User: A lone tryptophan stands out among the strands and helices of this site on a bacterial thioesterase. How should I read the results for a 63-residue minibinder against it?

The target is: MFDDAAYHMLYSVFGWTGSSDNENRIAWADVQHTIDYKAEVSAGDILEIEAKLTKIGNKSITIYYEMKNIGNNEVAATLQVISVLFDLQTRESVVISEDLKDLASKHFR

The starting binder is: SANFRVRIEVLRIEGGEITARARAEPGGKRLELEFKVRTPDSDGRLKLAFFEAAAELIKALLQ

A model of the two together, with the target as the first chain:
């Protein structure tokens, strides 16, 4: 569920199609979720979620989300997701190519 | 600064059902999703549902 947000963002940014049996063997896998529940929300509240790329490692990427209640300027929750590029056939992590790193940077400037 | 911004309005919290609307406006284009979470559960599950709704809109925006 919660990893769906990070997955969809990575899928769209990095062009991973998923899906076909043996030909789309590279996939993102979430390896860590850290969520912090900071404030309650009520009916009528307006929340704003911002996502940003905080780190691109050799084989991993970290995306940070902040959920803010804009009516009172309080942070309601935060989420950090660490995802690893993974070869489904070999079941090993894969180095993120320079092309993919450049693509991600363009989307998170 | 963040490239992706999604706004969520909590419309109702009643009897274990939360109704909310998610909206994103990148480049002047507006996308919107109304959704319900039917758990009588905790504030944490509500926030998880909100992050999931943001994912749906981000997916649509990045097509």
């Amino acid at each position: 569920m919660f990893d769906d947000a990070a997955y969809h963002m990575l899928y769209s940014v990095f062009g991973w199609t998923g899906s076909s049996d043996n030909e789309n063997r590279i996939a993102w896998a979430d390896v860590q979720h850290t969520i912090d529940y900071k404030a309650e929300v009520s009916a009528g509240d307006i929340l704003e979620i911002e996502a940003k790329l905080t780190k691109i490692g050799n084989k991993s990427i970290t995306i940070y989300y902040e959920m803010k209640n804009i009516g009172n300027n309080e942070v309601a929750a935060t989420l950090q997701v660490i995802s690893v590029l993974f070869d489904l056939q070999t079941r090993e992590s894969v180095v993120i190519s320079e092309d993919l790193k450049d693509l991600a940077s363009k989307h998170f400037r | 600064s963040a490239n992706f911004r999604v706004r969520i309005e909590v419309l109702r919290i009643e009897g274990g059902e939360i109704t909310a609307r998610a909206r994103a406006e990148p480049g002047g284009k507006r996308l919107e999703l109304e959704f319900k979470v039917r758990t009588p559960d905790s504030d944490g599950r509500l926030k998880l549902a909100f992050f999931e709704a943001a994912a749906e809109l981000i997916k649509a925006l990045l097509q």

Advisor: Every structure and change in binding here is computed, not measured. Each variant is built on and compared with the reference, the best design so far. At first that is the starting binder, which has no reliable placement on the target.

User: Does binder Ala2 to Tyr, in the opening loop, undermine the reference?

Advisor: No, it is predicted to keep pace. The placement stays uncertain with the larger ring, and the substitution is not kept.

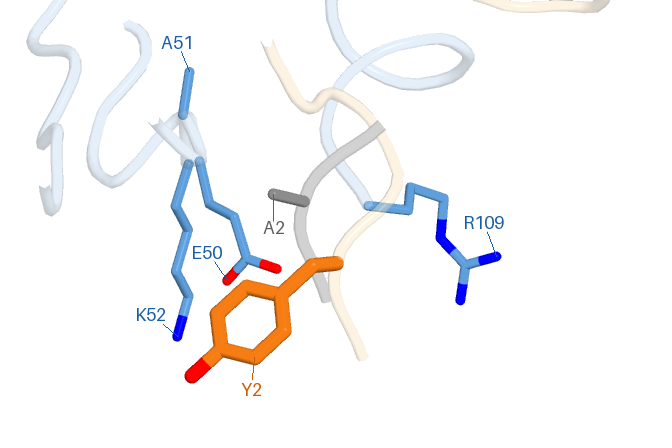
Binder Ala2 to Tyr, with the old side chain gray, the new one orange, and target Glu50, Ala51, Lys52 and Arg109 blue. Throughout, dashed lines are the polar contacts of just the one model drawn; some don't hold up in repeat predictions, and the text doesn't count them.

User: Give a verdict on Arg12 to Trp in the binder's first strand, with Gly44 to Phe in its helix: tighter, looser or the same?

Advisor: About the same, as modelled. Two added aromatic side chains leave the binder's position unresolved, so the reference stands.

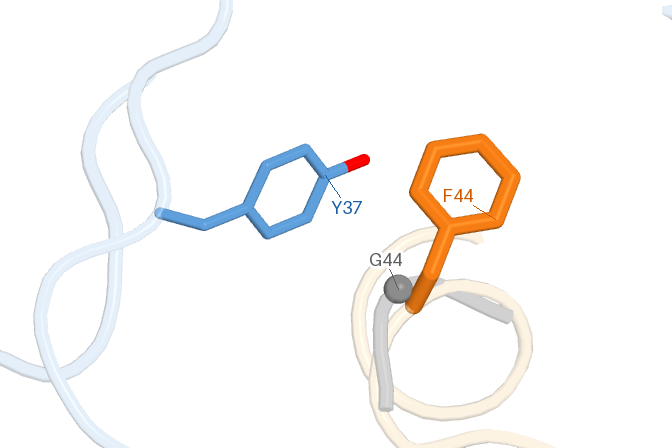
Binder Gly44 to Phe, with target Tyr37.

User: Any binding benefit from Asn3 to Ile in the binder's loop, with Asp43 to His and Leu48 to Ile in its helix?

Advisor: No predicted benefit, and no harm. There are still no trustworthy contacts to interpret, and none of the three carries forward.

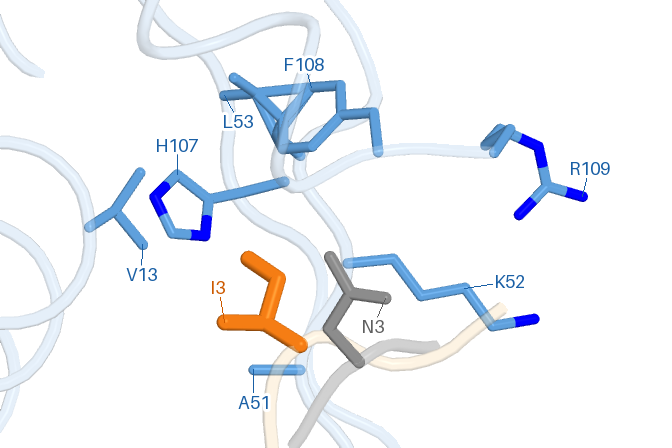
Binder Asn3 to Ile, with target residues including Ala51, Lys52, His107 and Phe108.

User: Is the effect on affinity of binder Ile8 to Leu, in the first strand, plus Leu48 to Ile positive, negative or null?

Advisor: Essentially null in the prediction. Both substitutions move a branch without changing side-chain size, and the docking remains uncertain. The reference stays.

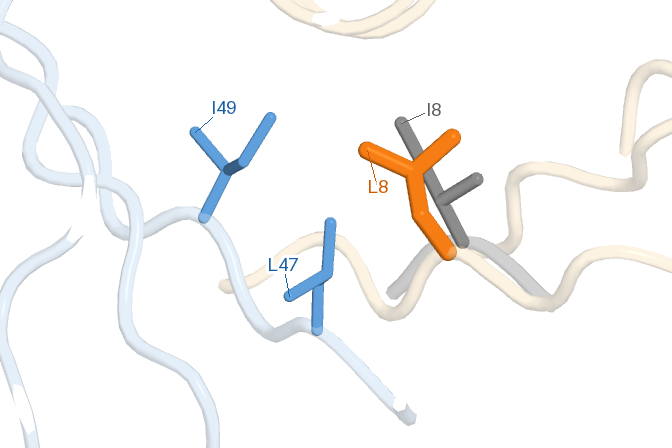
Binder Ile8 to Leu, with target Leu47 and Ile49 and the old binder laid onto the new pose.

User: What's the verdict on binder Leu11 to Met, further along that strand?

Advisor: Neutral, with predicted binding about unchanged. The more flexible side chain brings no definite placement and is dropped.

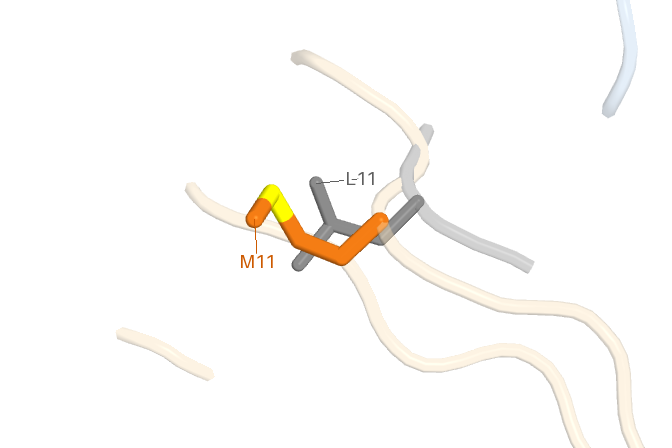
Binder Leu11 to Met, with the old binder laid onto the new pose and no target residue close enough to draw.

User: Does binder Ile8 to Val undermine the reference, where the isoleucine has no dependable contacts?

Advisor: No, it improves predicted binding and becomes the reference. The binder now has a defined position, with its Val8 making a backbone-to-backbone hydrogen bond to target Leu47, as paired strands do. Valine keeps isoleucine's strand-friendly branching but is smaller than isoleucine or leucine, which may let the backbones meet.

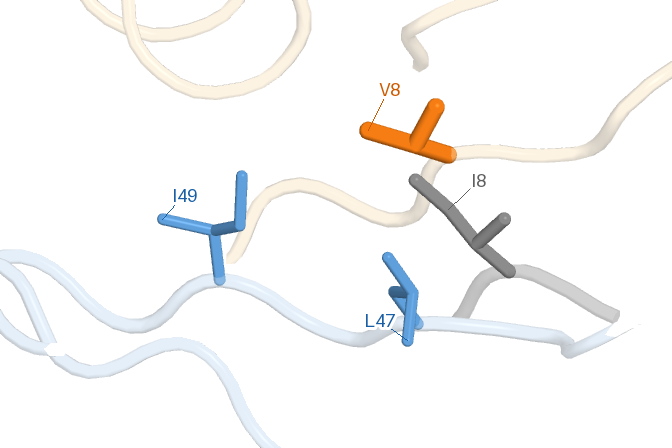
Binder Ile8 to Val, with target Leu47 and Ile49.

User: Binder Gly27, in a loop, makes no lasting target contact. Is binding with Gly27 to Asp tighter, looser or the same?

Advisor: Tighter, by prediction, and it is carried forward. The aspartate just grazes target His107. A polar attraction between carboxylate and imidazole could help, though so light a contact is a thin explanation.

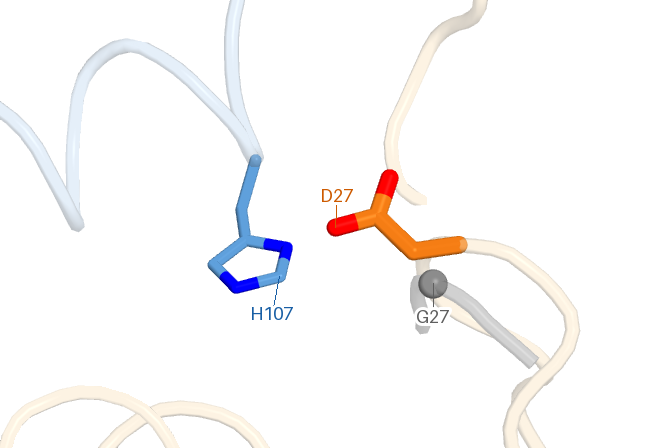
Binder Gly27 to Asp, with target His107.

User: In the binder's third strand, Lys36 brushes target Ala6 and Tyr7, and Arg38 brushes that same tyrosine. Binder Gly44 skims target Tyr37. Any benefit from Lys36 to Tyr, Arg38 to Tyr and Gly44 to Met?

Advisor: None. The set is a predicted liability and is discarded. Binder Tyr36 only grazes target Ala5, and binder Tyr38 has no stable partner. Binder Met44, Leu46 and Phe50 gain packing against target Tyr37, Val41 and Met67 respectively, so the contacts do not explain the loss.

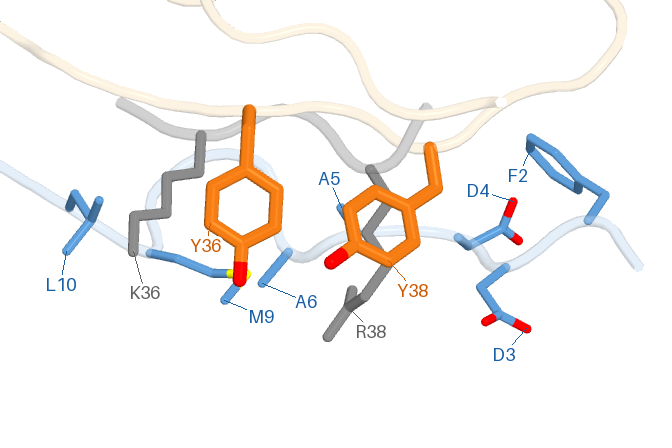
Binder Lys36 to Tyr and Arg38 to Tyr, with target residues including Asp3, Asp4, Ala5 and Ala6.

User: Binder Ser1 lightly touches target Arg109. Binder Phe4, in the first strand, shares a backbone hydrogen bond with target Ala51 and rests on target Phe108. Is the effect of Ser1 to Asp with Phe4 to Ile positive, negative or null?

Advisor: Positive for computed affinity, giving a new reference. Binder Asp1 has no persistent contact, while Ile4 keeps both of the phenylalanine's interactions and adds packing on target His107. Binder Ile58 also meets target Ala51. A compact, strand-favoring side chain may seat this end better, but neither substitution is tested alone.

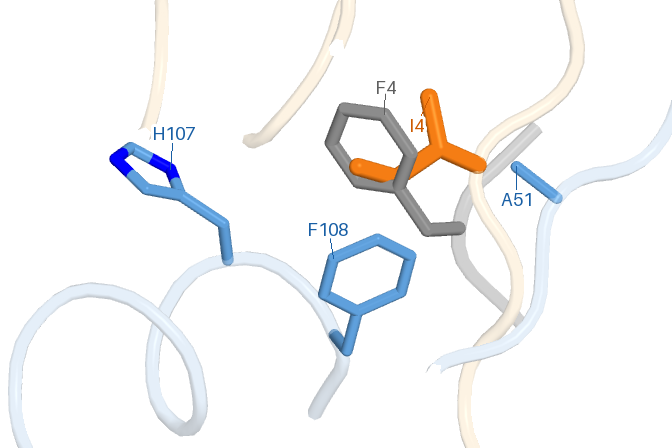
Binder Phe4 to Ile, with target Ala51, His107 and Phe108.

User: Binder Arg5 lies against target Glu48 and forms salt bridges with it and Glu50. Binder Ile18, in the second strand, grazes target Ala43. What's the verdict on Arg5 to Asp with Ile18 to Lys?

Advisor: Unfavorable, with weaker predicted binding, so the reference holds. Binder Asp5 still touches target Glu48 but puts negative charge beside both glutamates, while binder Lys18 keeps the faint contact. Trading salt bridges for repulsion is the likely cost, though not an isolated one. New packing of binder Ala2 on target Phe108 and binder Ala60 on target Trp16 does not compensate.

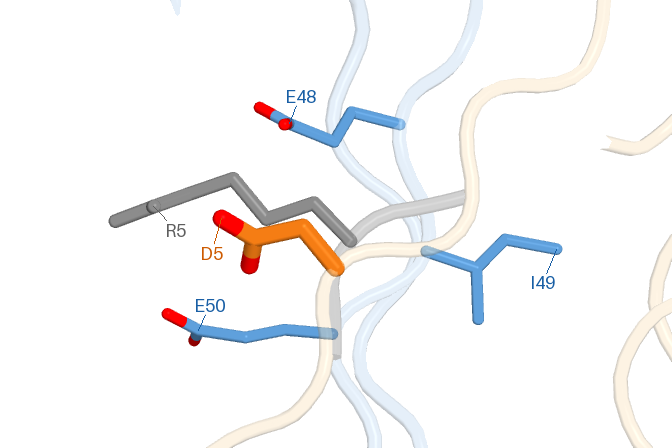
Binder Arg5 to Asp, with target Glu48, Ile49 and Glu50.

User: On the binder's helix, Lys47 lies against target Tyr37, Val41, Met67, Ala76 and Ala77, and hydrogen bonds to the backbones of target Ala39 and Ala76. Binder Leu48 contacts target Ile35. Do Lys47 to Ile and Leu48 to Gln undermine what the reference does well?

Advisor: No, they are predicted to build on it, and both are kept. Binder Ile47 gives up the hydrogen bonds but still packs against target Tyr37, Val41, Met67 and Ala77. Binder Gln48 trades its packing for a hydrogen bond to target Tyr37, and binder Asp43 gains packing on target Val41. This largely nonpolar patch may prefer an uncharged occupant, or the glutamine's bond may matter more.

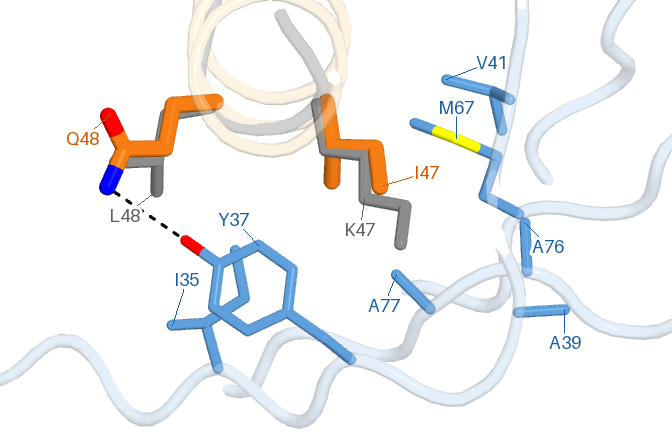
Binder Lys47 to Ile and Leu48 to Gln, with target residues including Ile35, Tyr37, Val41 and Met67.

User: Binder Leu33, in the third strand, rests on target Met9, and binder Ala54, in the helix, on target Ile49. Give a verdict on Leu33 to Arg with Ala54 to Leu: tighter, looser or the same?

Advisor: Far looser in the prediction, so neither is kept. Binder Arg33 meets target Ser12, binder Leu54 stays on target Ile49, and the whole binder shifts. Its Val10 gains backbone hydrogen bonds to target Gly44 and Asp45 and packing on target Leu47, but its Asp43 loses hold of target Glu40 and Val41. Extra bulk at 54 or new charge at 33 could be displacing it.

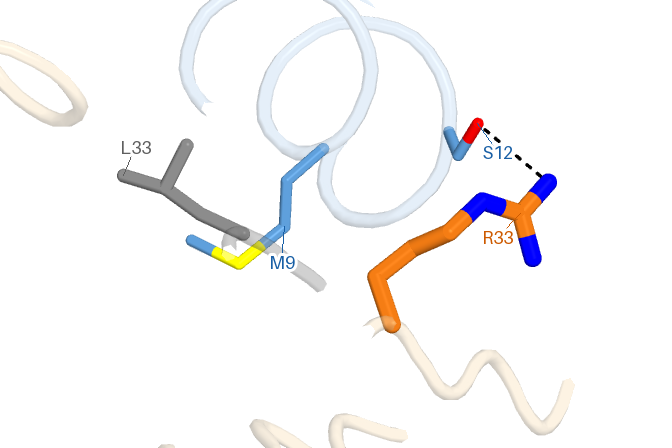
Binder Leu33 to Arg, with target Met9 and Ser12 and the old binder laid onto the new pose.

User: Binder Phe51, in the helix, nestles among target Ile35, Ile49, Tyr65, Met67, Ala77, Thr78 and Leu79. Binder Asn3 and Leu61 contact target Glu50 and His107 respectively. Any benefit from Asn3 to Thr, Phe51 to Tyr and Leu61 to Ile?

Advisor: None. They are a large predicted liability, and the reference stays. The binder can no longer be placed reliably. Burying a hydroxyl in a mostly hydrophobic pocket is a plausible cause, although the other substitutions may contribute.

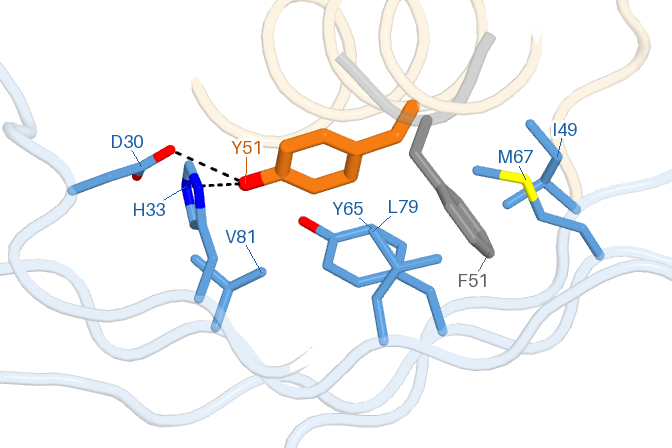
Binder Phe51 to Tyr, with target residues including Ile49, Tyr65, Met67 and Leu79.

User: Binder Asp43 sits against target Glu40 and Val41, hydrogen bonding to the latter's backbone, and binder Leu33 rests on target Met9. Is the effect of Leu33 to Val with Asp43 to Met positive, negative or null?

Advisor: Strongly negative for modelled affinity, so both are dropped. Binder Val33 no longer keeps contact with the target. Binder Met43 lies along target Ala39, Glu40 and Val41, but the hydrogen bond is gone. Either loss could account for the decline.

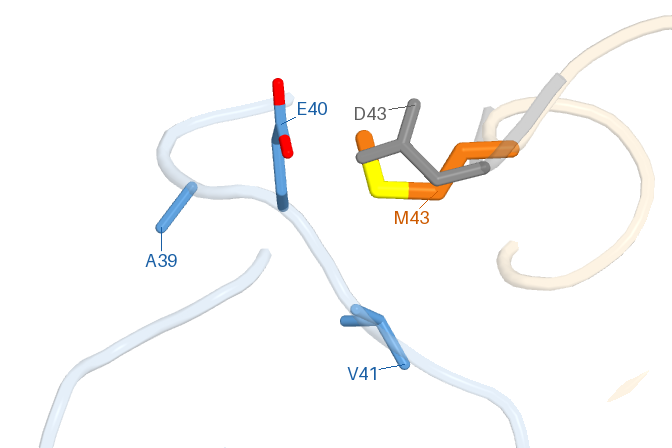
Binder Asp43 to Met, with target Ala39, Glu40 and Val41.

User: Binder Arg7, in the first strand, contacts target Ile46 and forms a salt bridge with target Glu48. Binder Asn3 still touches target Glu50, and binder Asp43 holds target Glu40 and Val41. What's the verdict on Asn3 to Pro, Arg7 to Leu and Asp43 to Ser?

Advisor: Favorable: predicted binding improves, and this becomes the reference. Binder Pro3 packs against target Glu50 and Lys52. Binder Leu7 stays on target Ile46 without the salt bridge, and binder Ser43 retains the contact with target Glu40 and the bond to target Val41. Binder Ala2 gains a backbone hydrogen bond with target Phe108, and binder Leu46 meets target Ser42. Proline may stiffen the loop while serine removes a negative charge beside a glutamate, but their shares cannot be separated.

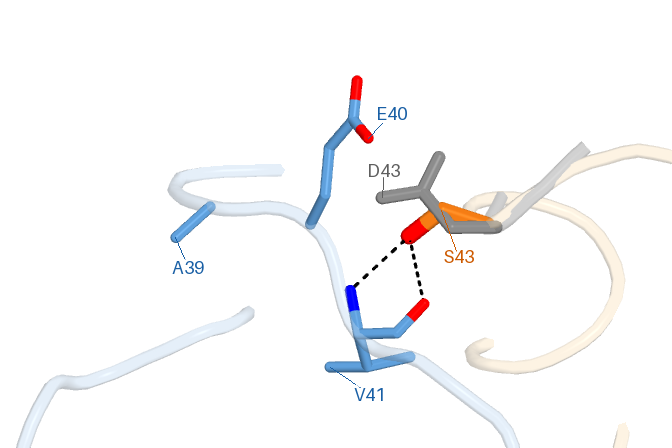
Binder Asp43 to Ser, with target Ala39, Glu40 and Val41.

User: Binder Ala55, in the helix, only just reaches target Tyr65. Does Ala55 to Glu undermine the reference?

Advisor: No, it keeps pace in the prediction, and the reference is unchanged. The glutamate hydrogen bonds to target His33 and packs against target Tyr65 and Leu79, but sits near the like charge of target Asp30. Gain and repulsion may cancel.

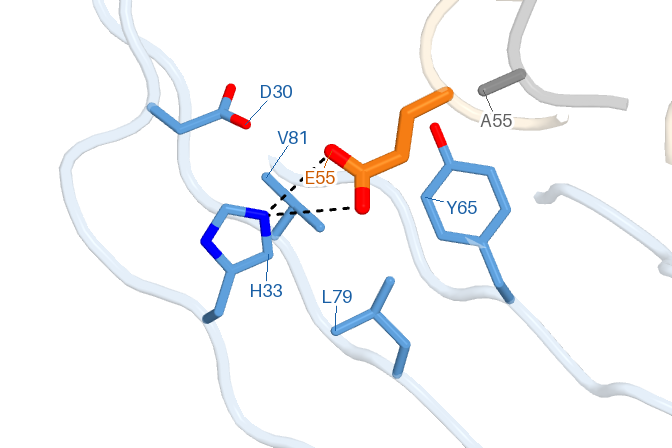
Binder Ala55 to Glu, with target Asp30, His33, Tyr65, Leu79 and Val81.

User: Which design is best overall?

Advisor: The one carrying Ser1 to Asp, Asn3 to Pro, Phe4 to Ile, Arg7 to Leu, Ile8 to Val, Gly27 to Asp, Asp43 to Ser, Lys47 to Ile and Leu48 to Gln. Its predicted binding is far better than the starting binder's, with a confidently modelled interface.

Its sequence is: DAPIRVLVEVLRIEGGEITARARAEPDGKRLELEFKVRTPDSSGRLIQAFFEAAAELIKALLQ

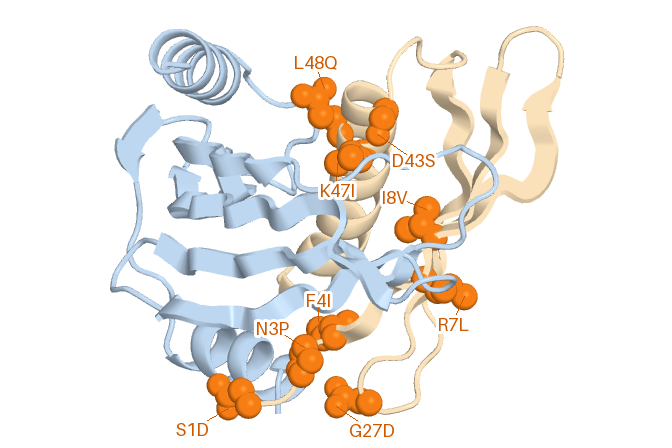
The final complex, with the target pale blue, the binder pale orange and side chains that differ from the start as orange spheres.

User: What does this target want from a binder?

Advisor: The predictions favor a paired strand backed by a helix. Binder Ile4, Val6 and Val8 make backbone hydrogen bonds to target Ala51, Ile49 and Leu47, and compact side chains branched near the backbone suit this strand, most clearly valine at 8. Binder Arg5 supplies positive charge for target Glu48 and Glu50.

On the helix, they favor nonpolar residues at the center: binder Phe51 in the pocket around target Ile49, Tyr65 and Met67, binder Ile47 against target Tyr37 and Val41, and a small binder Ala54. Polar groups suit the rim, where binder Ser43, Gln48 and Asp27 hydrogen bond to target Val41, Tyr37 and His107 respectively. Binder Lys59 pairs with target Asp30, and binder Leu62 rests on the site's tryptophan, Trp28.

The things to avoid are inferred from combined substitutions: an acid at binder position 5, a hydroxyl on the ring at 51, extra bulk at 54, a shorter or charged replacement for Leu33, and loss of the hydrogen bond at 43.